Reshaping a nanobody against a DUF4476 protein

The surface covered by this nanobody is a helical stretch and a short neighbouring strand of a DUF4476 domain-containing protein from Flavobacteriia. It mixes acidic side chains with alanines, threonines and tyrosines.

Target sequence: MKKFLFAVVFLIGTTVTFAQDRNTAVCGTKISLTQGKDAGKIIVKLPTEVTAEDVDTYAAYYEKTFTVNFNAQNHEVTFNMITNDENSRRIIIRFLSANQIQNVIVENRVYTITDFYENFLK

Starting nanobody (VHH, 117 residues): QVQLQESGGGLVQPGGSLRLSCAASGFTDSVVLWRWYRQAPGEEREFVAFISRGGSWANYADSVKGRFTISRDNGKNTLYLQMNSLKPEDTAVYFCVAVLSPRDKSWGQGTQVTVSS

Predicted complex (target, then binder):
């Protein structure tokens, strides 16, 4: 966390709780994730700190694996898979990590990005 | 580290076309994304279009979609913006931008496009 020696912090009370959401993405239901995996269209809601420019720049590294559409009003990124197999879907985790996302919430449960892949994208 | 020089701007009547060029030199292999921005007088800079390094992914602002086409010549380190069906509201200085990382961008000096009413 050294990037945040800005404030050390920590992060005390309810404001600390909101700071933790910066490293956490949100997905819909398990059913919607299964349907998205099968269709090659995976939707993830990013923290408000992630800008459209961040999304475009980091996605450009993976242009042969997926393209993205980002809705800045609801902060949802849609991954449109070019090849829809488990190895290609794993690259989504690299995108999330590059944007400093470490956790994903699915139906009120918190998963690490590794466990998110294993449970929903593999 | 990347130097950019735009050209191809000018005065054109509404409904006309222009093709902007951006010549890139320096460490161009480090660029991940090429962009066009524009800025009208008194306005903030506005995104126009981008194209990925590999050329397989391009996107456009809604205001120009269907009228403008971004492209690259990989062998010549040149970025293009083909602008068709130009409108007076397209009048601006157009900048090309080389994005090396989220915090590392190189900007050209801009080229003026004027669409006379």
């Amino acid at each position: 966390m050294k990037k945040f020696l800005f404030a050390v912090v920590f992060l005390i009370g309810t404001t600390v709780t909101f700071a933790q959401d910066r490293n956490t993405a949100v997905c819909g239901t398990k059913i919607s994730l299964t349907q998205g995996k099968d269709a090659g269209k995976i939707i993830v809601k990013l923290p408000t700190e992630v800008t459209a420019e961040d999304v475009d720049t980091y996605a450009a590294y993976y242009e042969k694996t997926f393209t993205v559409n980002f809705n800045a009003q609801n902060h949802e990124v849609t991954f449109n898979m070019i090849t829809n197999d488990e190895n290609s879907r794993r690259i989504i985790i690299r995108f999330l990590s590059a944007n400093q996302i470490q956790n994903v919430i699915v139906e009120n449960r918190v998963y690490t990005i590794t466990d998110f892949y294993e449970n929903f994208l593999k | 580290q990347v130097q950019l020089q735009e050209s191809g701007g000018g005065l054109v009547q509404p409904g006309g076309s222009l093709r902007l060029s951006c010549a890139a030199s320096g460490f161009t292999d480090s660029v991940v994304l090429w962009r066009w921005y524009r800025q009208a007088p008194g306005e903030e800079r506005e995104f126009v279009a981008f194209i990925s390094r590999g050329g397989s992914w391009a996107n456009y602002a809604d205001s120009v979609k269907g009228r403008f086409t971004i492209s690259r010549d990989n062998g010549k380190n040149t970025l293009y913006l083909q602008m068709n069906s130009l409108k007076p509201e397209d009048t601006a200085v157009y900048f090309c931008v080389a994005v090396l990382s989220p915090r590392d961008k190189s900007w050209g000096q801009g080229t003026q496009v004027t669409v006379s009413s």

All the structures and effects on binding described here are computed predictions, with no laboratory measurement behind them. Residues are numbered sequentially along each chain, without an antibody numbering scheme. Each design adds script-chosen substitutions to the template, meaning the best design so far, and is compared with it. CDR1, CDR2 and CDR3 are the nanobody's binding loops.

1. L33A/S56T changes the binder's L33, a CDR1 residue resting on target D56 and A60, and its S56, a CDR2 residue that hydrogen bonds to target E63. Introducing the pair sharply lowers predicted affinity. No reliable pose emerges, so there are no new contacts to inspect. Alanine may be too short to fill the leucine's space, although the threonine could also contribute.

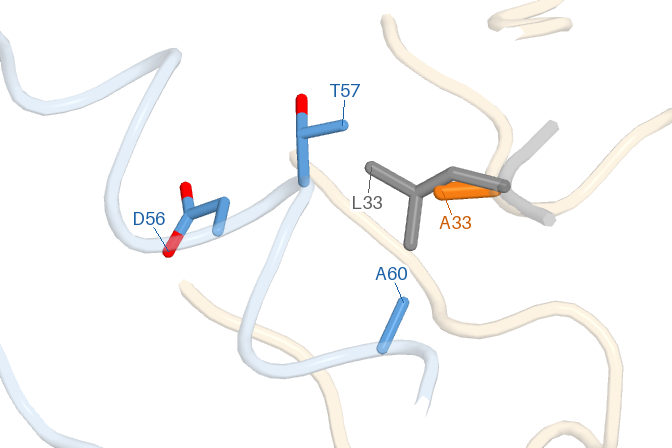
L33A beside target D56, T57 and A60, with the old side chain gray, the new one orange and target residues blue. These views use one predicted model apiece and draw its polar contacts as dashes; some don't hold up in repeat predictions, and the text doesn't count them.

2. L33D/G55S/S56N alters the same two positions, plus G55, which only grazes target E63. Modelled binding drops steeply, and the nanobody cannot be placed with confidence. One plausible cause is that aspartate puts a negative charge next to target D56, where leucine offers neutral packing.

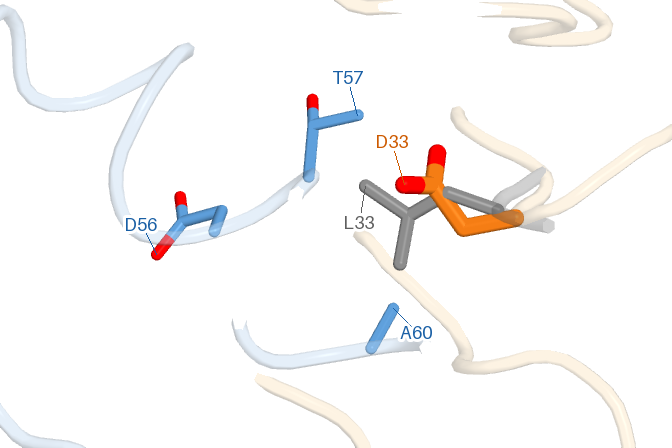
L33D laid onto the template's pose, near target D56, T57 and A60.

3. S52Y/G55N/K105W replaces G55 along with S52, which hydrogen bonds to and lies against target E63, and CDR3's K105, which forms a salt bridge with target E53. Per the model, the combination probably impairs recognition severely. The bound arrangement is uncertain, but two bulky aromatic residues now replace polar partners of the target's glutamates, and either exchange could be costly.

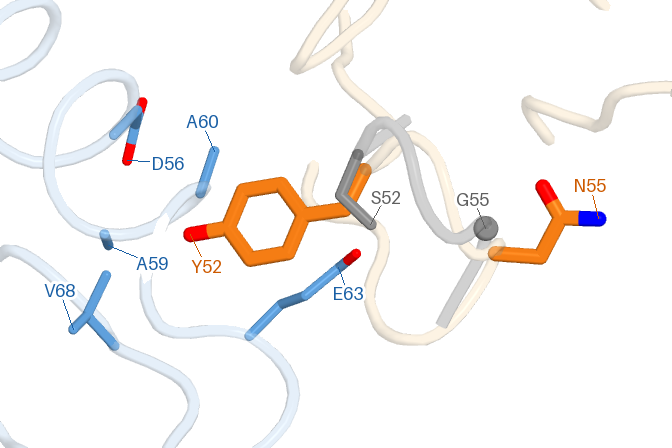
S52Y and G55N with target D56, A59, A60, E63 and V68.

4. L33V/G55D/V99R shortens the leucine over target D56 and A60 and adds charges at G55 and V99, which brush target E63 and T57 respectively. These substitutions greatly reduce expected affinity and leave no dependable pose. Valine may lack leucine's reach, aspartate may repel target E63, or arginine may crowd the interface.

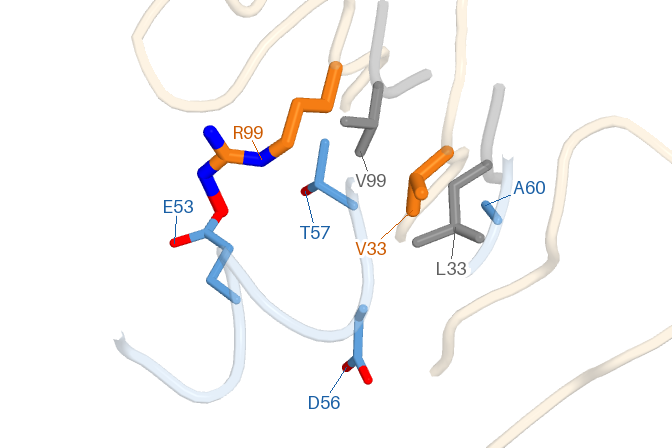
L33V and V99R with target E53, D56, T57 and A60.

5. F50L/S101Q changes CDR2's F50, which leans on target D56, and CDR3's S101, which skims target T57. Binding drops, per the model. L50 still meets target D56 and Q101 only grazes target T57 and Y61, but binder S56 loses its backbone hydrogen bond to target E63 and binder K105 its packing against target E53. The aromatic ring may help seat the whole nanobody.

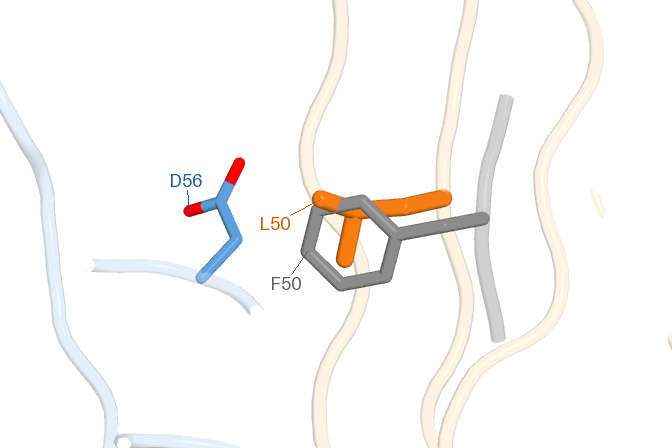
F50L next to target D56.

6. V99K/P102E puts two charges into CDR3, where V99 lightly touches target T57 and P102 nestles against target T57 and Y58. The prediction is that recognition probably suffers badly. Without a trustworthy pose the cause is open, though glutamate gives up proline's rigid ring and adds an acid near an already acidic surface.

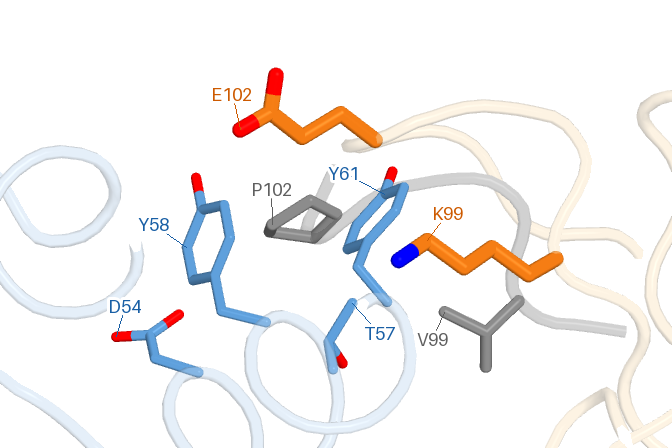
P102E and V99K laid onto the template's pose, with target D54, T57, Y58 and Y61.

7. S56L/L100R replaces the serine that hydrogen bonds to target E63 through both side chain and backbone, and a CDR3 leucine in marginal contact with target Y61. Introducing them raises predicted affinity, and this design becomes the template. L56 keeps the backbone bond and lies along target E63 and K64, while R100 gains a backbone hydrogen bond to target Y61. Glutamate and lysine have nonpolar stems that a leucine can cover. That packing, the new bond or both apparently outweigh the loss of the serine's side-chain bond and of binder K105's packing against target E53.

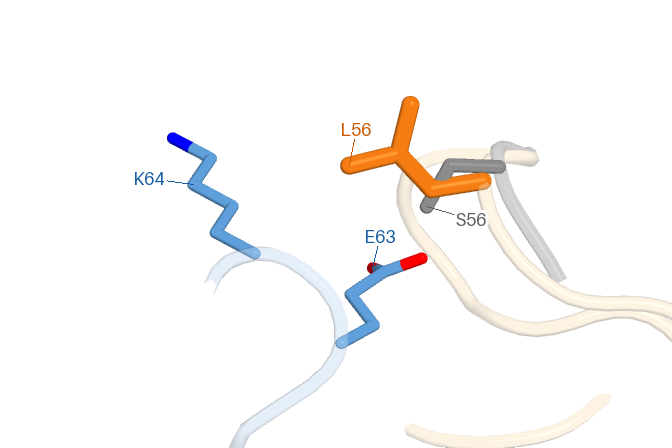
S56L beside target E63 and K64.

8. F50E/P102S removes the phenyl ring on target D56 and the proline on target T57 and Y58. Computed binding falls far below the template's, with no well-defined complex. Repulsion between the new glutamate and target D56 is a reasonable suspect, and serine may also loosen CDR3.

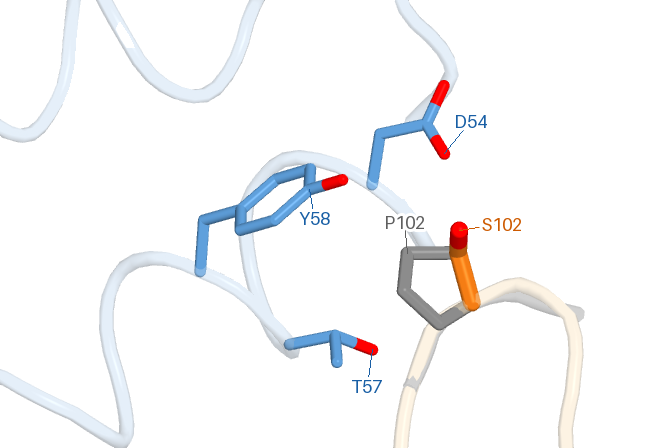
P102S laid onto the template's pose, near target D54, T57 and Y58.

9. L33Y/R103Y places tyrosines at L33, over target D56 and A60, and at CDR3's R103, which forms a salt bridge with target D54 in this template. Per the model, recognition is probably much poorer, and no convincing pose is found. Tyrosine cannot supply the arginine's charge and may be too large for the leucine's spot.

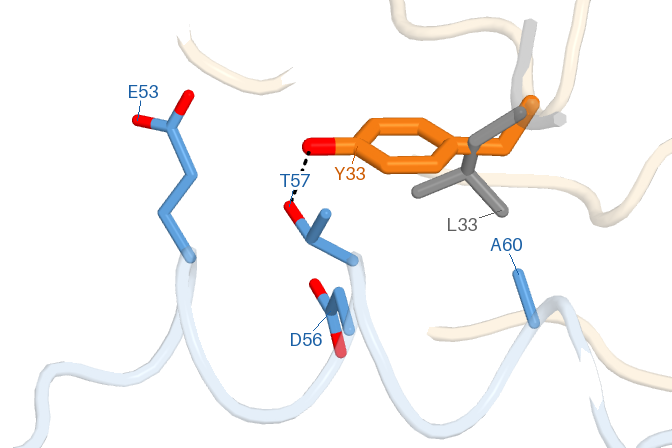
L33Y with target E53, D56, T57 and A60.

10. L56P/S101R changes the leucine lying along target E63 and K64 and the serine at the edge of target T57. The pair lowers predicted affinity. P56 makes no lasting contact with the target, and R101 only brushes target T57 and Y61. Proline lacks a backbone NH and restricts loop shape, which could explain why both the hydrogen bond and the packing disappear.

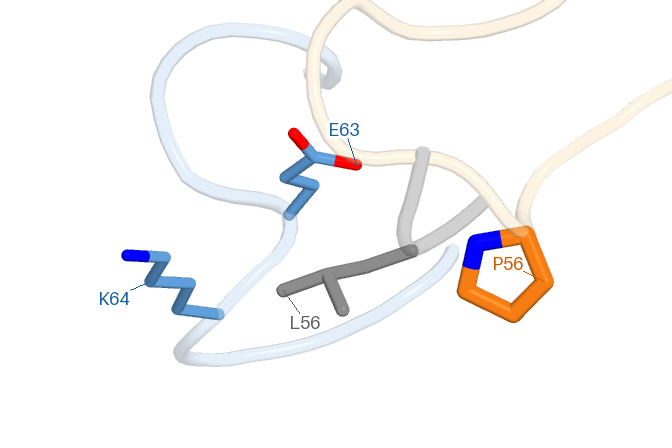
L56P beside target E63 and K64.

11. V32A/S52L/R100Y involves all three loops: V32 sits against target Y61, S52 hydrogen bonds to target E63, and R100 has a backbone bond to target Y61. Modelled binding drops heavily, and the nanobody's placement becomes unclear. Leucine has no hydroxyl to offer the glutamate, and the other two substitutions may weaken the hold on the target's tyrosine.

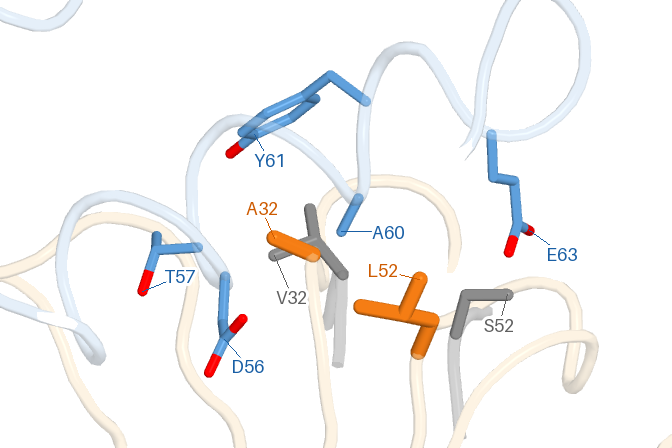
S52L and V32A with target D56, T57, A60, Y61 and E63.

12. G54Y/V99S adds a ring at CDR2's G54, which has a backbone hydrogen bond to target E63, and shrinks V99, which in this template rests on target T57. Per the model, this probably enhances recognition, and both substitutions pass into the template. Y54 keeps the bond and covers target E63 and K64, while S99 hardly reaches target T57. Elsewhere, binder R53 gains a backbone bond to target E63, binder P102 meets target D54, and binder R35 trades its salt bridge with target D56 for a hydrogen bond to target T57. The tyrosine's packing is a likely benefit, though the smaller serine may also let the loops settle.

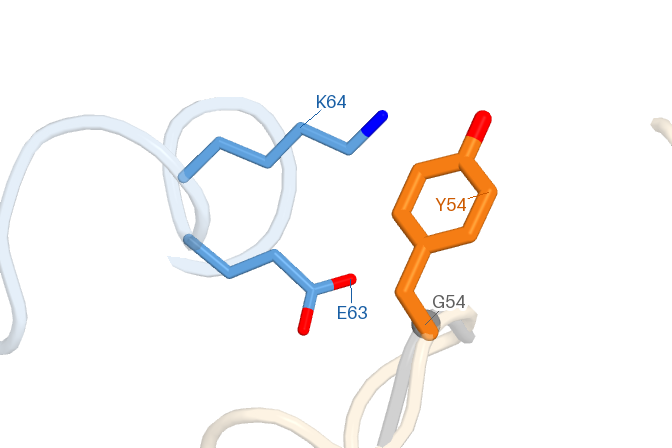
G54Y beside target E63 and K64.

13. V31I/W34Y/W57F changes two CDR1 residues with no stable target contact, plus CDR2's W57, which spans target D56, A59, A60, T67 and V68. Introducing all three raises expected affinity, making this the new template. F57 covers the same residues, and I31 and Y34 still make no persistent contact. Binder L33 now also reaches target T57, and binder G55 adds a backbone hydrogen bond to target E63. The loops may fit more closely, but the contacts do not reveal which substitution is responsible.

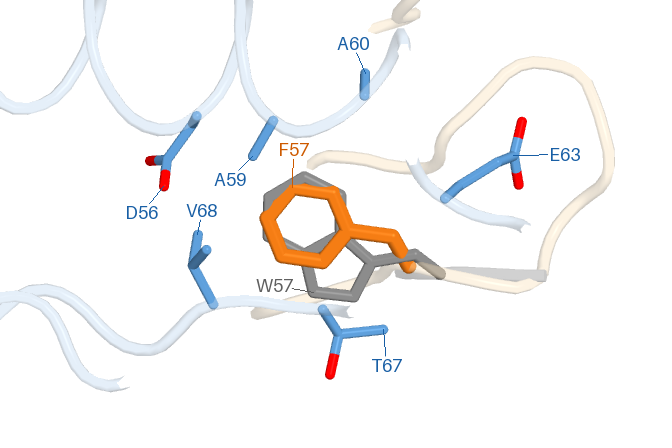
W57F with target D56, A59, A60, E63, T67 and V68.

14. F50T/S101R replaces the ring on target D56 and a serine that grazes target T57 and Y61. Binding drops sharply, per the model. T50 scarcely reaches target D56, and R101 stays peripheral. Although binder R35 gains contact with target E53, CDR2 loosens around target E63, losing the packing of S52 and the backbone bonds of R53 and G55. As in design 5, this suggests that F50 supports the loop, though position 101 changes in both.

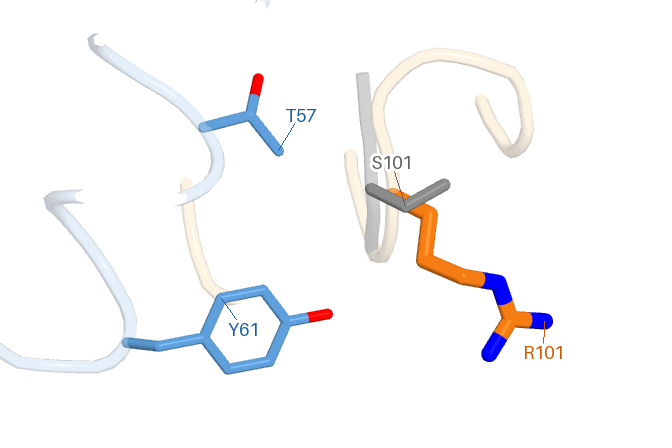
S101R near target T57 and Y61.

15. F50K/S52K puts lysines in place of the phenylalanine on target D56 and the serine bonded to target E63. The model indicates that recognition is probably greatly impaired. K50 does form a salt bridge with target D56, and binder F57 reaches target I82, but K52 presses against target A60 and E63 without the serine's hydrogen bond. Binder L33 loses target T57 and A60, and binder R35 loses its bond to target T57. The long side chains may displace CDR1, at a cost that matching charges cannot repay.

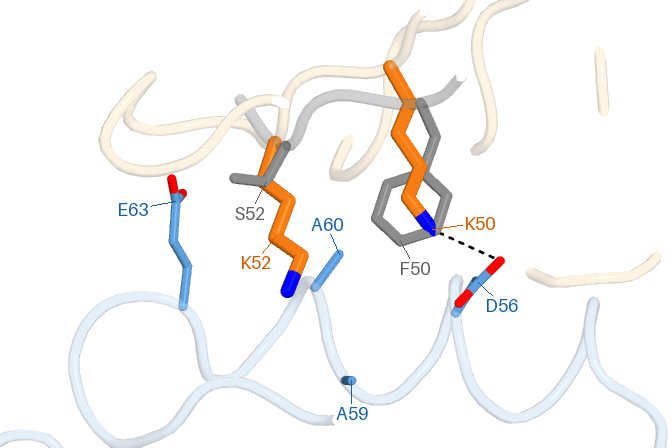
S52K and F50K with target D56, A59, A60 and E63.

16. R35Q/F50W/P102L alters the arginine bonded to target T57, the ring on target D56, and the proline against target D54, T57 and Y58. Together they lower predicted affinity by a wide margin, and no credible pose remains. Tryptophan and leucine preserve hydrophobic character, so their shapes may be the problem, or the arginine may be missed.

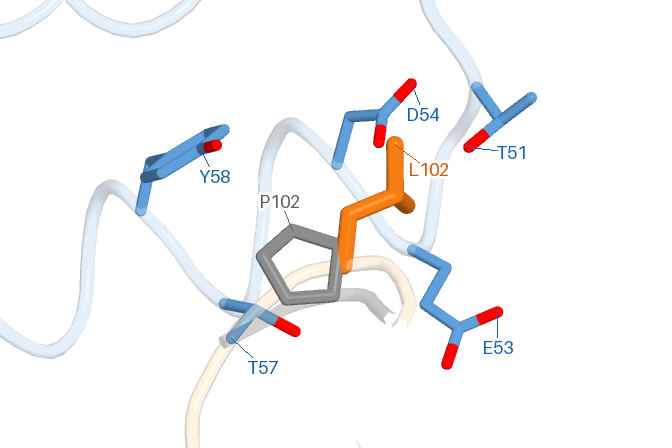
P102L laid onto the template's pose, with target T51, E53, D54, T57 and Y58.

17. L56V/R103G trims the leucine on target E63 and K64 and removes the arginine paired with target D54. Computed binding falls steeply. V56 retains the backbone bond and packing at target E63 but no longer covers target K64, and G103 has no consistent contact. The lost salt bridge and the shorter reach could each matter.

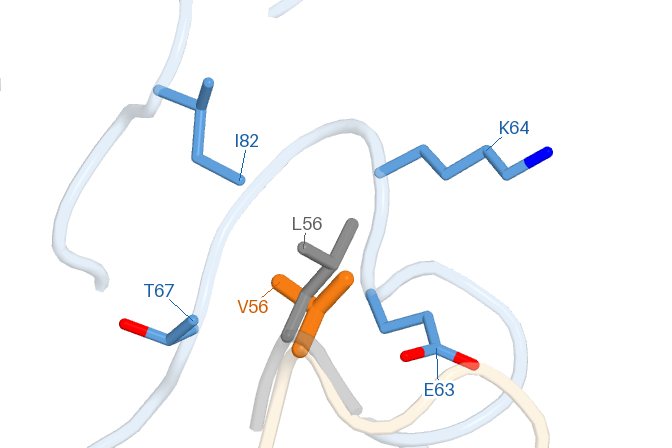
L56V with target E63, K64, T67 and I82.

18. F50N/S52D/L56E changes three CDR2 residues: F50 on target D56, S52 bonded to target E63, and L56 along target E63 and K64. Per the model, recognition is probably far weaker, and the complex has no reliable arrangement. Two new acids near target E63 would be expected to repel it, and the ring at position 50 is gone as well.

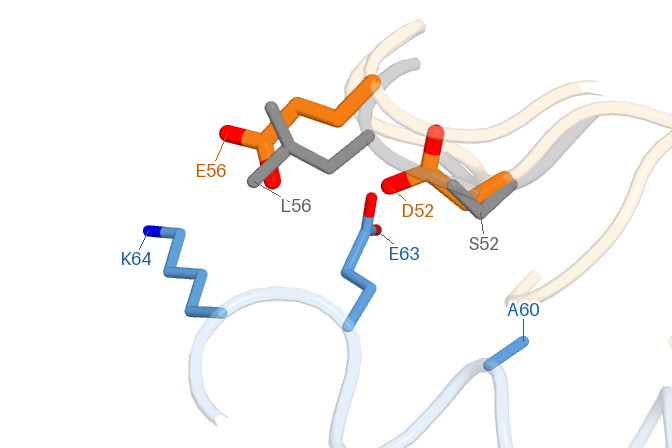
S52D and L56E laid onto the template's pose, near target A60, E63 and K64.

The best design overall is design 13, which carries V31I/W34Y/G54Y/S56L/W57F/V99S/L100R and is predicted to bind far better than the starting nanobody.

Final sequence: QVQLQESGGGLVQPGGSLRLSCAASGFTDSIVLYRWYRQAPGEEREFVAFISRYGLFANYADSVKGRFTISRDNGKNTLYLQMNSLKPEDTAVYFCVASRSPRDKSWGQGTQVTVSS

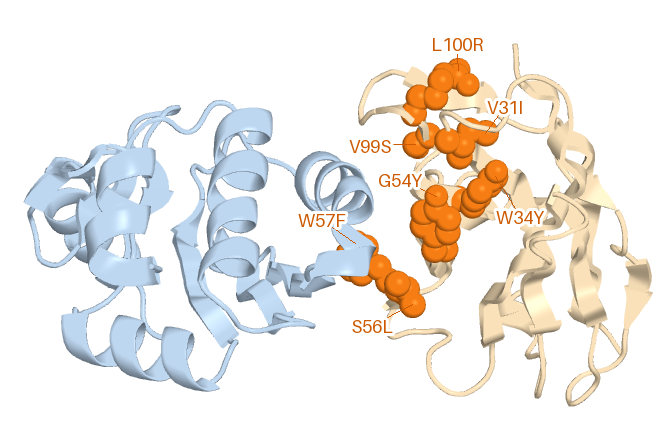
The whole final complex, with the target pale blue, the binder pale orange and the side chains that differ from the start as orange spheres.

The predictions favor a binder that wraps CDR2 around target E63, with a small hydrogen-bonding serine at position 52 and backbone bonds from positions 53 to 56. Binder Y54 and L56 add broad, uncharged surfaces over target E63 and K64, while aromatic F50 rests on target D56 and F57 bridges helix and strand. Compact nonpolar residues at binder positions 32, 33 and 102 cover the helical face, supported by hydrogen bonds from R35 and R100. Positive charge appears well placed at binder R103 and K105, opposite target D54 and E53.

The predictions disfavor acids facing the target's acids, bulk at binder position 52, proline at 56, long basic side chains at 99, and designs that replace L33, F50, G55, P102 or R103. Because every design changes several residues at once, these preferences are inferences from combinations. They suggest that even on this acidic surface, added positive charge is no substitute for close packing and intact hydrogen bonds.